Substitutions in an antibody Fv modelled against a phage coil containing protein

The target was a coil containing protein from unclassified Caudoviricetes, possibly a single domain of it: MSEYYLKVTHIPTGKVVAITETSTEEDLPNLQDICTKFGEDKLQYLELVTAVGSVTIPVNVLKACTISLNEVKDEK

The starting heavy (HC) and light (LC) variable domains, each numbered sequentially, were: VH: QVQLVQSGAEVKKPGSSVKVSCKASGGTNDINVDSWVRQAPGQGLEWMGGIIIATGQANYAQKFQGRVTITADESTSTAYMELSSLRSEDTAVYYCARIDQTIKSLAFWGQGTLVTVSS VL: DIVMTQSPDSLAVSLGERATINCKSSQSLFKKKSKRNYLAWYQQKPGQPPKLLIYWASNRLSGVPDRFSGSGSGTDFTLTISSLQAEDVAVYYCQQSYTSLYTFGQGTKVEIK

Structure prediction before any mutation:
């Protein structure tokens, strides 16, 4: 079963700011919607659930980031 | 396959700190989340906290909040757990373990690091 | 915190007989979105790190003998060893990953009678 996640990377530093917990294909439309709204500059902030808690990224930081939608690779 | 190798055993005095390392090798997953779990002699497993290697974001069990710090160095694929203000009841084997994200369970374990706290 | 309670604390079972270990969580471990119970079982032998046996309550990890099975849902879970072997003498732990603050049960020691 494929799982997916979002990765937020700060462009000026190259640092990964956030990685969401992984979710199934059933949630993929929600992840895609976030990416669309980000690309349309419609987010005032982004609150993400990660494997170790929640993180909130304010719009001023978010504007300097990329968001990518990724599939989890099998360890084997 | 993922392998986790921990730093060697340590003997510490009460009131001091210990920092245990956990180096990962193998595997191709780029979203690594590691946990620290300890086990006192003859006792059960106790989860201490976890960390997302790439971001450095960490969480802690309430019991250890304020005494434990978990950090990571992504460039060397190494996580660290530091426990401060050591007491005799902190004598335990400390394990690092990595989640397999496809099954959401601790599938890969280090060999353990014995920390002995005595005067 | 989600409290995980195992029963019994120890049990002695004759070789070839069934061993049954129960685990109860203080709240449901079932997530509707994923349709999974976030419950895992681990085996630990003396001097060794724990080994994952069962994930998502009932899924056997590759390489784990088929005499090990997990069942249950919500708050009540069971690990069954259908025909106990000498190498199965160990302490068994349940663990929840429903929240990001994982917790383990206290452990169940399995011995040969």
């Amino acid at each position: 079963m494929s799982e997916y996640y979002l990765k937020v990377t700060h462009i000026p530093t190259g640092k990964v700011v956030a990685i969401t917990e992984t979710s199934t294909e059933e949630d993929l439309p929600n992840l895609q919607d976030i990416c669309t709204k980000f690309g349309e500059d419609k987010l005032q902030y982004l609150e993400l659930v990660t494997a170790v808690g929640s993180v909130t990224i304010p719009v001023n930081v978010l504007k300097a980031c990329t968001i990518s939608l990724n599939e989890v690779k099998d360890e084997k | 396959q993922v392998q986790l190798v921990q730093s060697g055993a340590e003997v510490k005095k009460p009131g001091s700190s210990v920092k245990v390392s956990c180096k990962a090798s193998g595997g191709t997953n780029d979203i690594n989340v590691d946990s620290w779990v300890r086990q006192a002699p003859g006792q059960g497993l106790e989860w201490m906290g976890g960390i997302i290697i790439a971001t450095g974001q960490a969480n802690y069990a309430q019991k250890f909040q304020g005494r434990v710090t978990i950090t990571a160095d992504e460039s060397t694929s190494t996580a660290y757990m530091e426990l401060s203000s050591l007491r005799s009841e902190d004598t335990a084997v400390y394990y690092c373990a990595r989640i397999d994200q496809t099954i959401k369970s601790l599938a890969f374990w280090g060999q353990g690091t014995l920390v002995t706290v005595s005067s | 915190d989600i409290v995980m309670t195992q029963s019994p604390d120890s049990l002695a079972v004759s070789l070839g007989e069934r061993a049954t270990i129960n685990c109860k969580s203080s709240q449901s471990l079932f997530k509707k979105k994923s349709k999974r119970n976030y419950l895992a079982w681990y085996q630990q032998k003396p001097g060794q790190p724990p080994k994952l046996l069962i994930y998502w309550a009932s899924n056997r990890l590759s390489g784990v003998p088929d005499r090990f099975s997990g069942s249950g849902s919500g708050t009540d879970f069971t690990l069954t060893i259908s025909s106990l072997q000498a190498e199965d003498v160990a302490v068994y732990y349940c663990q929840q990953s429903y929240t990001s603050l994982y917790t383990f049960g206290q452990g169940t020691k399995v011995e040969i009678k």

All structures and binding changes were computed, and none was checked by measurement.

Trial 1 introduced HC D30->E/G50->E. HC D30 had hydrogen-bonded to target Y5, while HC G50 grazed target V52. The predicted outcome was a large loss of binding. HC E30 traded that bond for a salt bridge to target K7, and HC E50 pressed against target V52, probably a poor place for a charge.

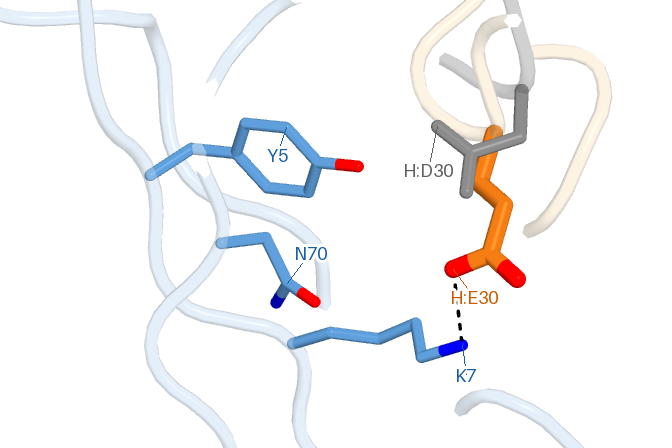
HC D30->E near target Y5 and K7, with the old side chain gray, the new one orange and target residues blue. The close-ups each come from a single predicted structure, whose polar contacts are dashed; the description keeps to bonds found in a majority of the models.

Trial 2 tested HC T55->F/Q101->N. HC T55 had rested on target V16, A18 and I19, and HC Q101 on target T22. The variant was predicted to engage the target less tightly than the starting design. HC F55 shifted to target V17, A18 and V55, and HC N101 added target V72, which HC I31 lost. The ring may have been too bulky for the threonine's site.

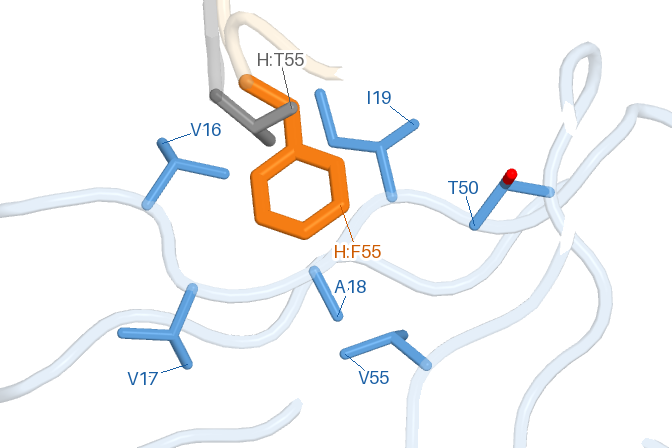
HC T55->F with target V16 to I19 and V55.

Trial 3 made HC N29->S/D100->H. HC N29, in CDR-H1, had hydrogen-bonded to target E75, whereas HC D100, in CDR-H3, had no stable contact. This binder was expected to stick better than the starting design and was carried forward. HC S29 lost the bonds, HC H100 only brushed target E75, and HC T102 gained contact with target E3. Removing a negative charge near an acidic surface may have helped, although neither substitution was tested alone.

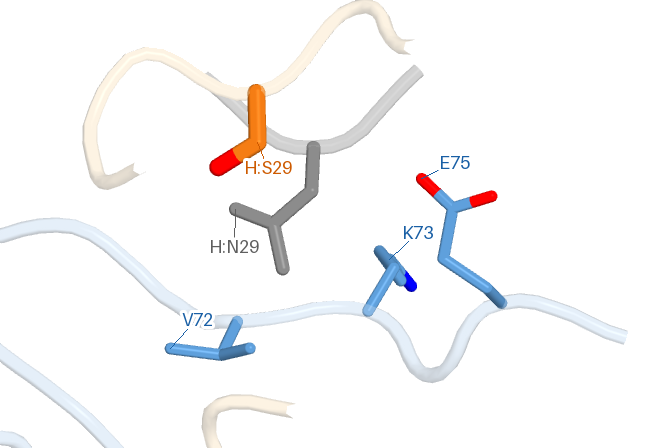
HC N29->S near target V72, K73 and E75.

Trial 4 tested HC I31->Q/T102->N. HC I31 had lain against target Y5, I19 and V72, and HC T102 against target E3 and V72. In silico, affinity declined relative to the best design so far. HC Q31 hydrogen-bonded to target Y5 but left the aliphatic residues, and HC N102 made only glancing contacts. A polar amide apparently could not replace the hydrophobic packing.

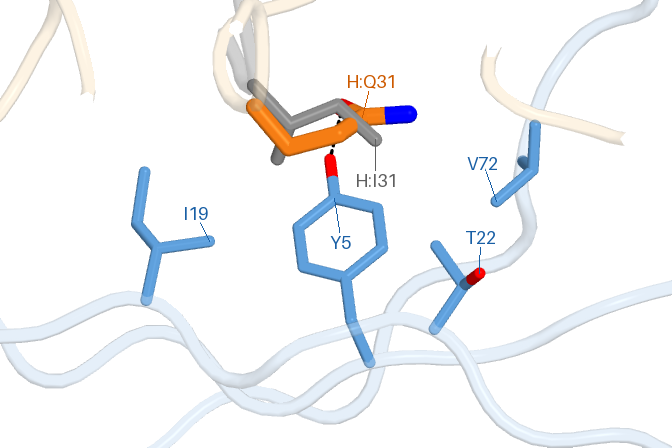
HC I31->Q with target Y5, I19, T22 and V72.

Trial 5 combined HC V33->I/I52->M. Both original residues had contacted target A51, and HC I52 also touched target V52. The computed result was a large loss of binding. HC I33 retained its contact, but HC M52 moved to target I19, suggesting that the branched isoleucine fitted this loop better.

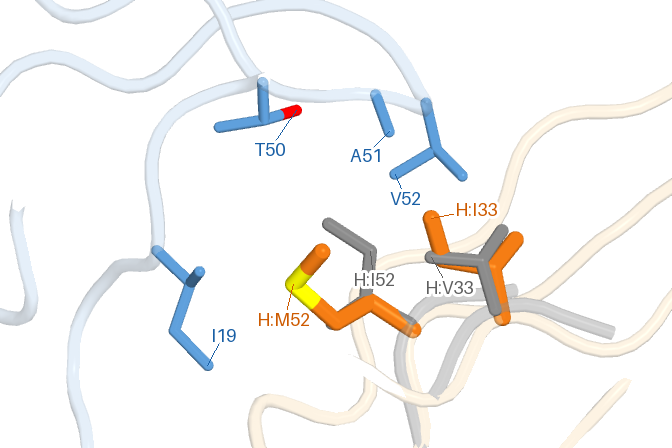
HC V33->I/I52->M with target I19 and T50 to V52.

Trial 6 introduced HC V33->I/T55->D, changing the residues that lay on target A51 and on the V16, A18 and I19 strand patch. The variant was predicted to bind far less tightly than the best design so far. No reliable pose emerged, so its contacts were unknown. A carboxylate on that nonpolar strand was plausibly costly, but HC V33->I had now featured in two large predicted losses.

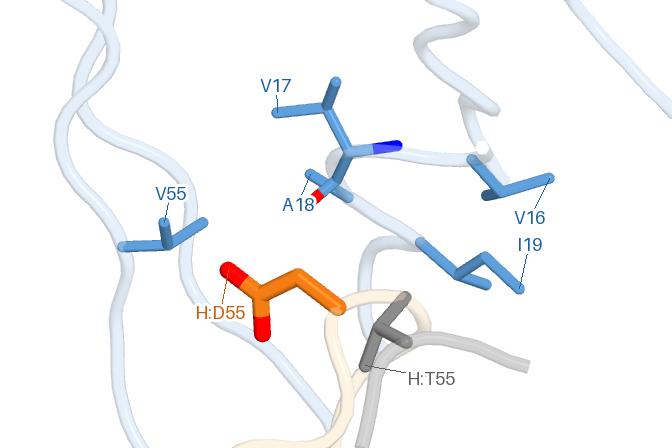
HC T55->D, laid onto the earlier design's pose, with target V16 to I19 and V55.

Trial 7 made HC I31->L/D34->I. HC I31 had packed against target Y5, I19 and V72, while HC D34 had no lasting contact. The binder was predicted to stick better than the best design so far and replaced it. HC L31 touched target Y5, T22, V72 and E75, HC D30 gained packing on target Y5 and I19, and HC R98 formed a salt bridge with target E75. HC I34 stayed out of contact. Leucine's shape, the removal of another acid, or both may have contributed.

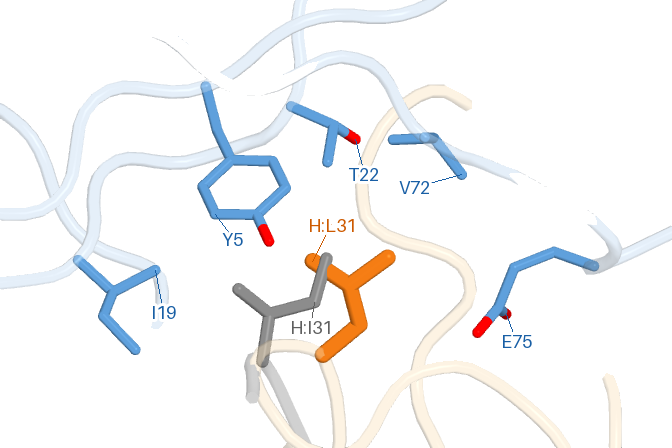
HC I31->L with target Y5, I19, T22, V72 and E75.

Trial 8 tested HC T28->F/L31->I. HC T28 had hydrogen-bonded to target E75 and the K73 backbone, and HC L31 had spanned target Y5, T22, V72 and E75. Modelled affinity fell below that of the best design so far. HC F28 exchanged those bonds for packing on target Y5, and HC I31 kept only target Y5 and V72. This was consistent with a preference for leucine, although the lost bonds could also account for it.

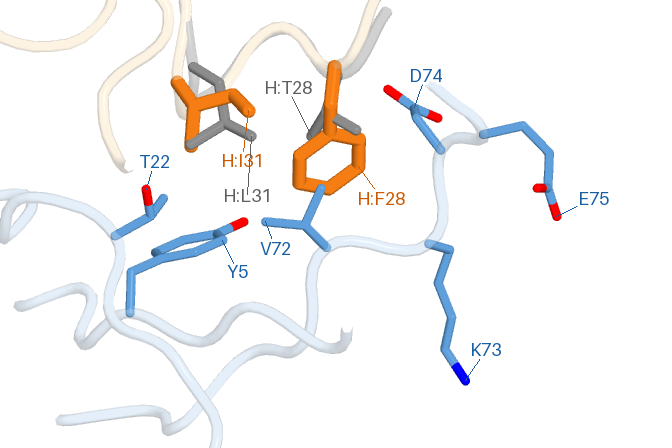
HC T28->F/L31->I with target Y5, T22 and V72 to E75.

Trial 9 paired HC T102->K with LC S100->W. HC T102 had touched target M1 and hydrogen-bonded to target E3 and T22, and LC S100 had rested on target V52. The predicted outcome was no real change in binding. HC K102 formed a salt bridge with target D74 and LC W100 added target G53, but HC K104 lost its salt bridge to target E21. Gains and losses may have cancelled.

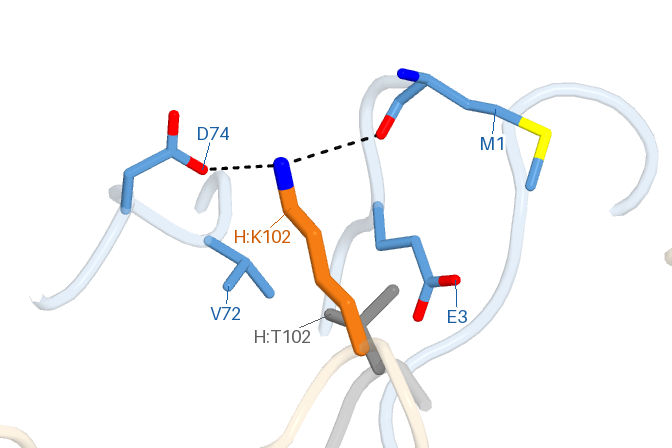
HC T102->K, with the old binder laid onto the new pose, near target M1, E3, V72 and D74.

Trial 10 combined HC I99->R in CDR-H3 with LC N59->K in CDR-L2. Neither original residue had contacted the target consistently. The variant was predicted to engage the target more tightly than the best design so far, and both substitutions were kept. HC R99 formed a salt bridge with target E21 and packed against target A51, while LC K59 remained out of contact. The new ion pair was the likeliest explanation, though added positive charge may also have suited this acidic target.

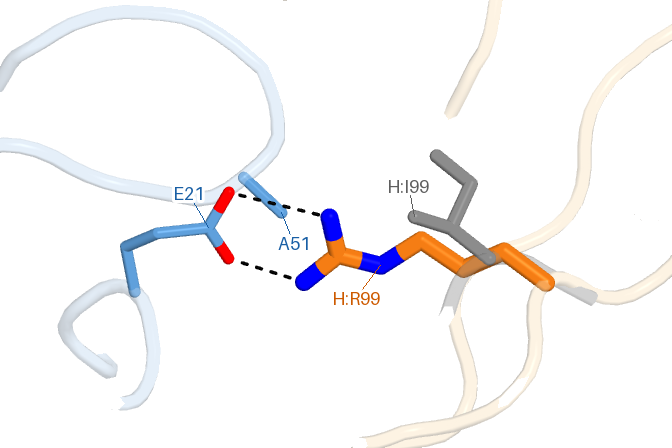
HC I99->R with target E21 and A51.

Trial 11 introduced HC T28->N/T102->I. HC T28 now only grazed target K73, and HC T102 lay on target E3 and V72. This binder was expected to stick about as well as the best design so far and was not adopted. HC N28 made only marginal contacts. HC I102 added target K73 and D74, but HC Q101 lost its hold on target K73 and E75, possibly offsetting the gain.

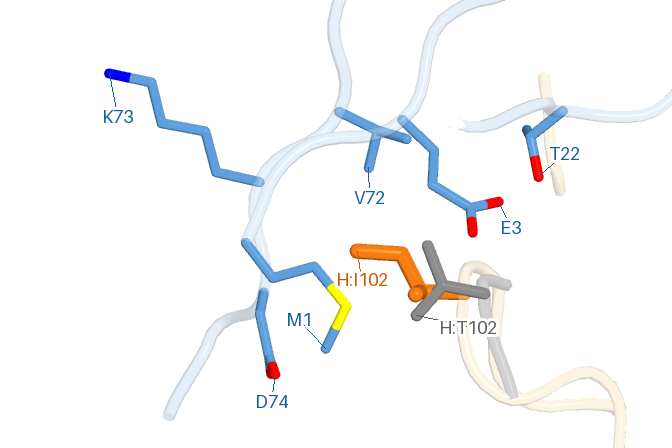
HC T102->I with target E3, T22 and V72 to D74.

Trial 12 tested HC G27->N/I51->E. The original residues had only skimmed target E75 and V52, respectively. Computed affinity dropped far below that of the best design so far. The binder took a different pose, with neither new residue in stable contact. Direct contacts did not explain the loss, but replacing a glycine and a probably inward-facing isoleucine may have distorted the loops.

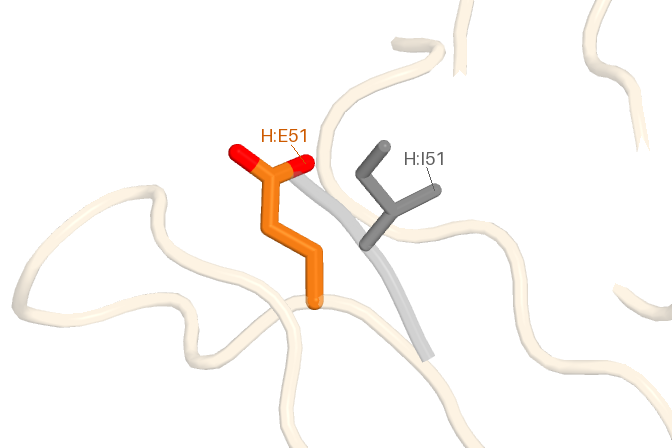
HC I51->E, with the old binder laid onto the new pose and no target residue close enough to draw.

Trial 13 made HC G50->F/I52->F in CDR-H2. HC G50 had sat at the edge of target V52, and HC I52 against target A51 and V52. The predicted outcome was a large loss of binding. HC F50 contacted both residues and HC F52 lay on target I19 and A51, but HC V33 lost target A51 and HC T55 lost target V16 and A18. The rings probably crowded their neighbours off the surface.

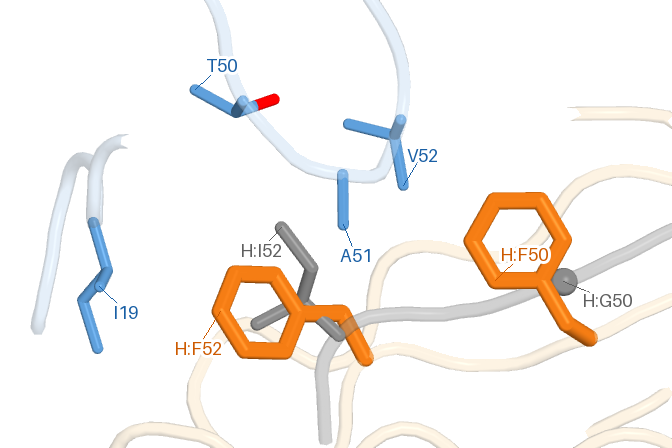
HC G50->F/I52->F with target I19 and T50 to V52.

Trial 14 introduced HC G50->K/T55->I, replacing the glycine beside target V52 and the threonine on target V16, A18 and I19. The variant was predicted to bind much less tightly than the best design so far. The pose shifted, neither new residue held the target, and HC Q57 lost target T50 and V52. Acidic, aromatic and basic residues at HC position 50 had all accompanied large predicted losses, suggesting a lack of room, although none was tested alone.

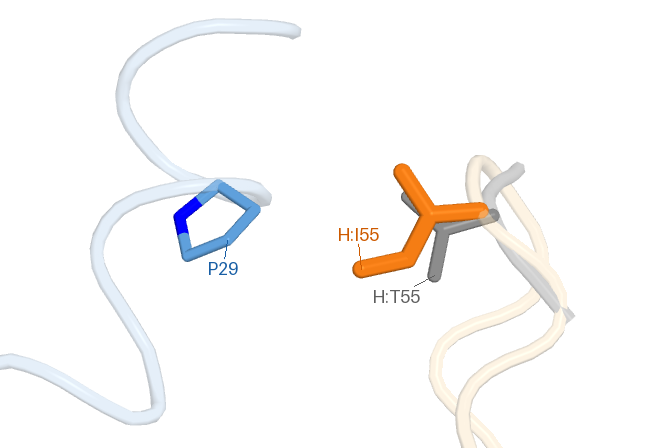
HC T55->I, with the old binder laid onto the new pose, near target P29.

Trial 15 tested LC R36->M/S100->G. LC R36 had formed a salt bridge with target E3, and LC S100 had touched target V52. The binder was modelled to stick about as well as the best design so far, which was retained. LC M36 lost contact and LC G100 only brushed target A51, so both original contacts appeared dispensable.

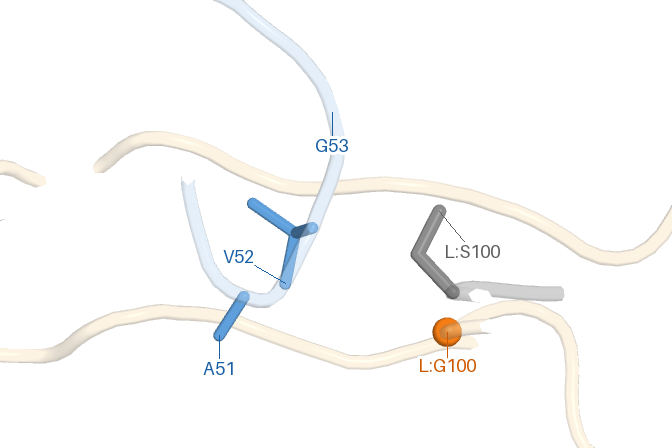
LC S100->G with target A51, V52 and G53.

The best design overall came from trial 10 and carried HC N29->S/I31->L/D34->I/I99->R/D100->H and LC N59->K. It had a confidently modelled interface and was predicted to bind far better than the starting design: VH: QVQLVQSGAEVKKPGSSVKVSCKASGGTSDLNVISWVRQAPGQGLEWMGGIIIATGQANYAQKFQGRVTITADESTSTAYMELSSLRSEDTAVYYCARRHQTIKSLAFWGQGTLVTVSS VL: DIVMTQSPDSLAVSLGERATINCKSSQSLFKKKSKRNYLAWYQQKPGQPPKLLIYWASKRLSGVPDRFSGSGSGTDFTLTISSLQAEDVAVYYCQQSYTSLYTFGQGTKVEIK

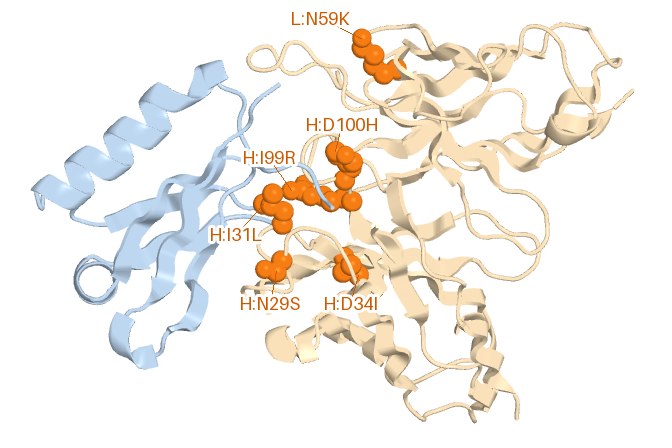
The final complex, with the target pale blue, the binder pale orange and side chains differing from the start as orange spheres.

Overall, the predictions favored compact packing on the target's nonpolar patches and positive charge near its acids. Leucine suited HC position 31, against target Y5, T22 and V72, with HC D30 bonding to target Y5 and K7. The target's T50 to V52 loop was best met by HC V33, G50 and I52, with hydrogen bonds from HC Q57 and N59, and its V16 to I19 strand by the small, neutral HC T55. Basic residues at HC R98, R99 and K104 paired with target E75 and E21. HC position 102 accepted lysine or isoleucine, and LC positions 36 and 100 also appeared tolerant. With the caveat that all substitutions came in pairs, the predictions argued against added bulk or charge at HC positions 50 to 55, a larger residue at HC 33 and a polar one at HC 31.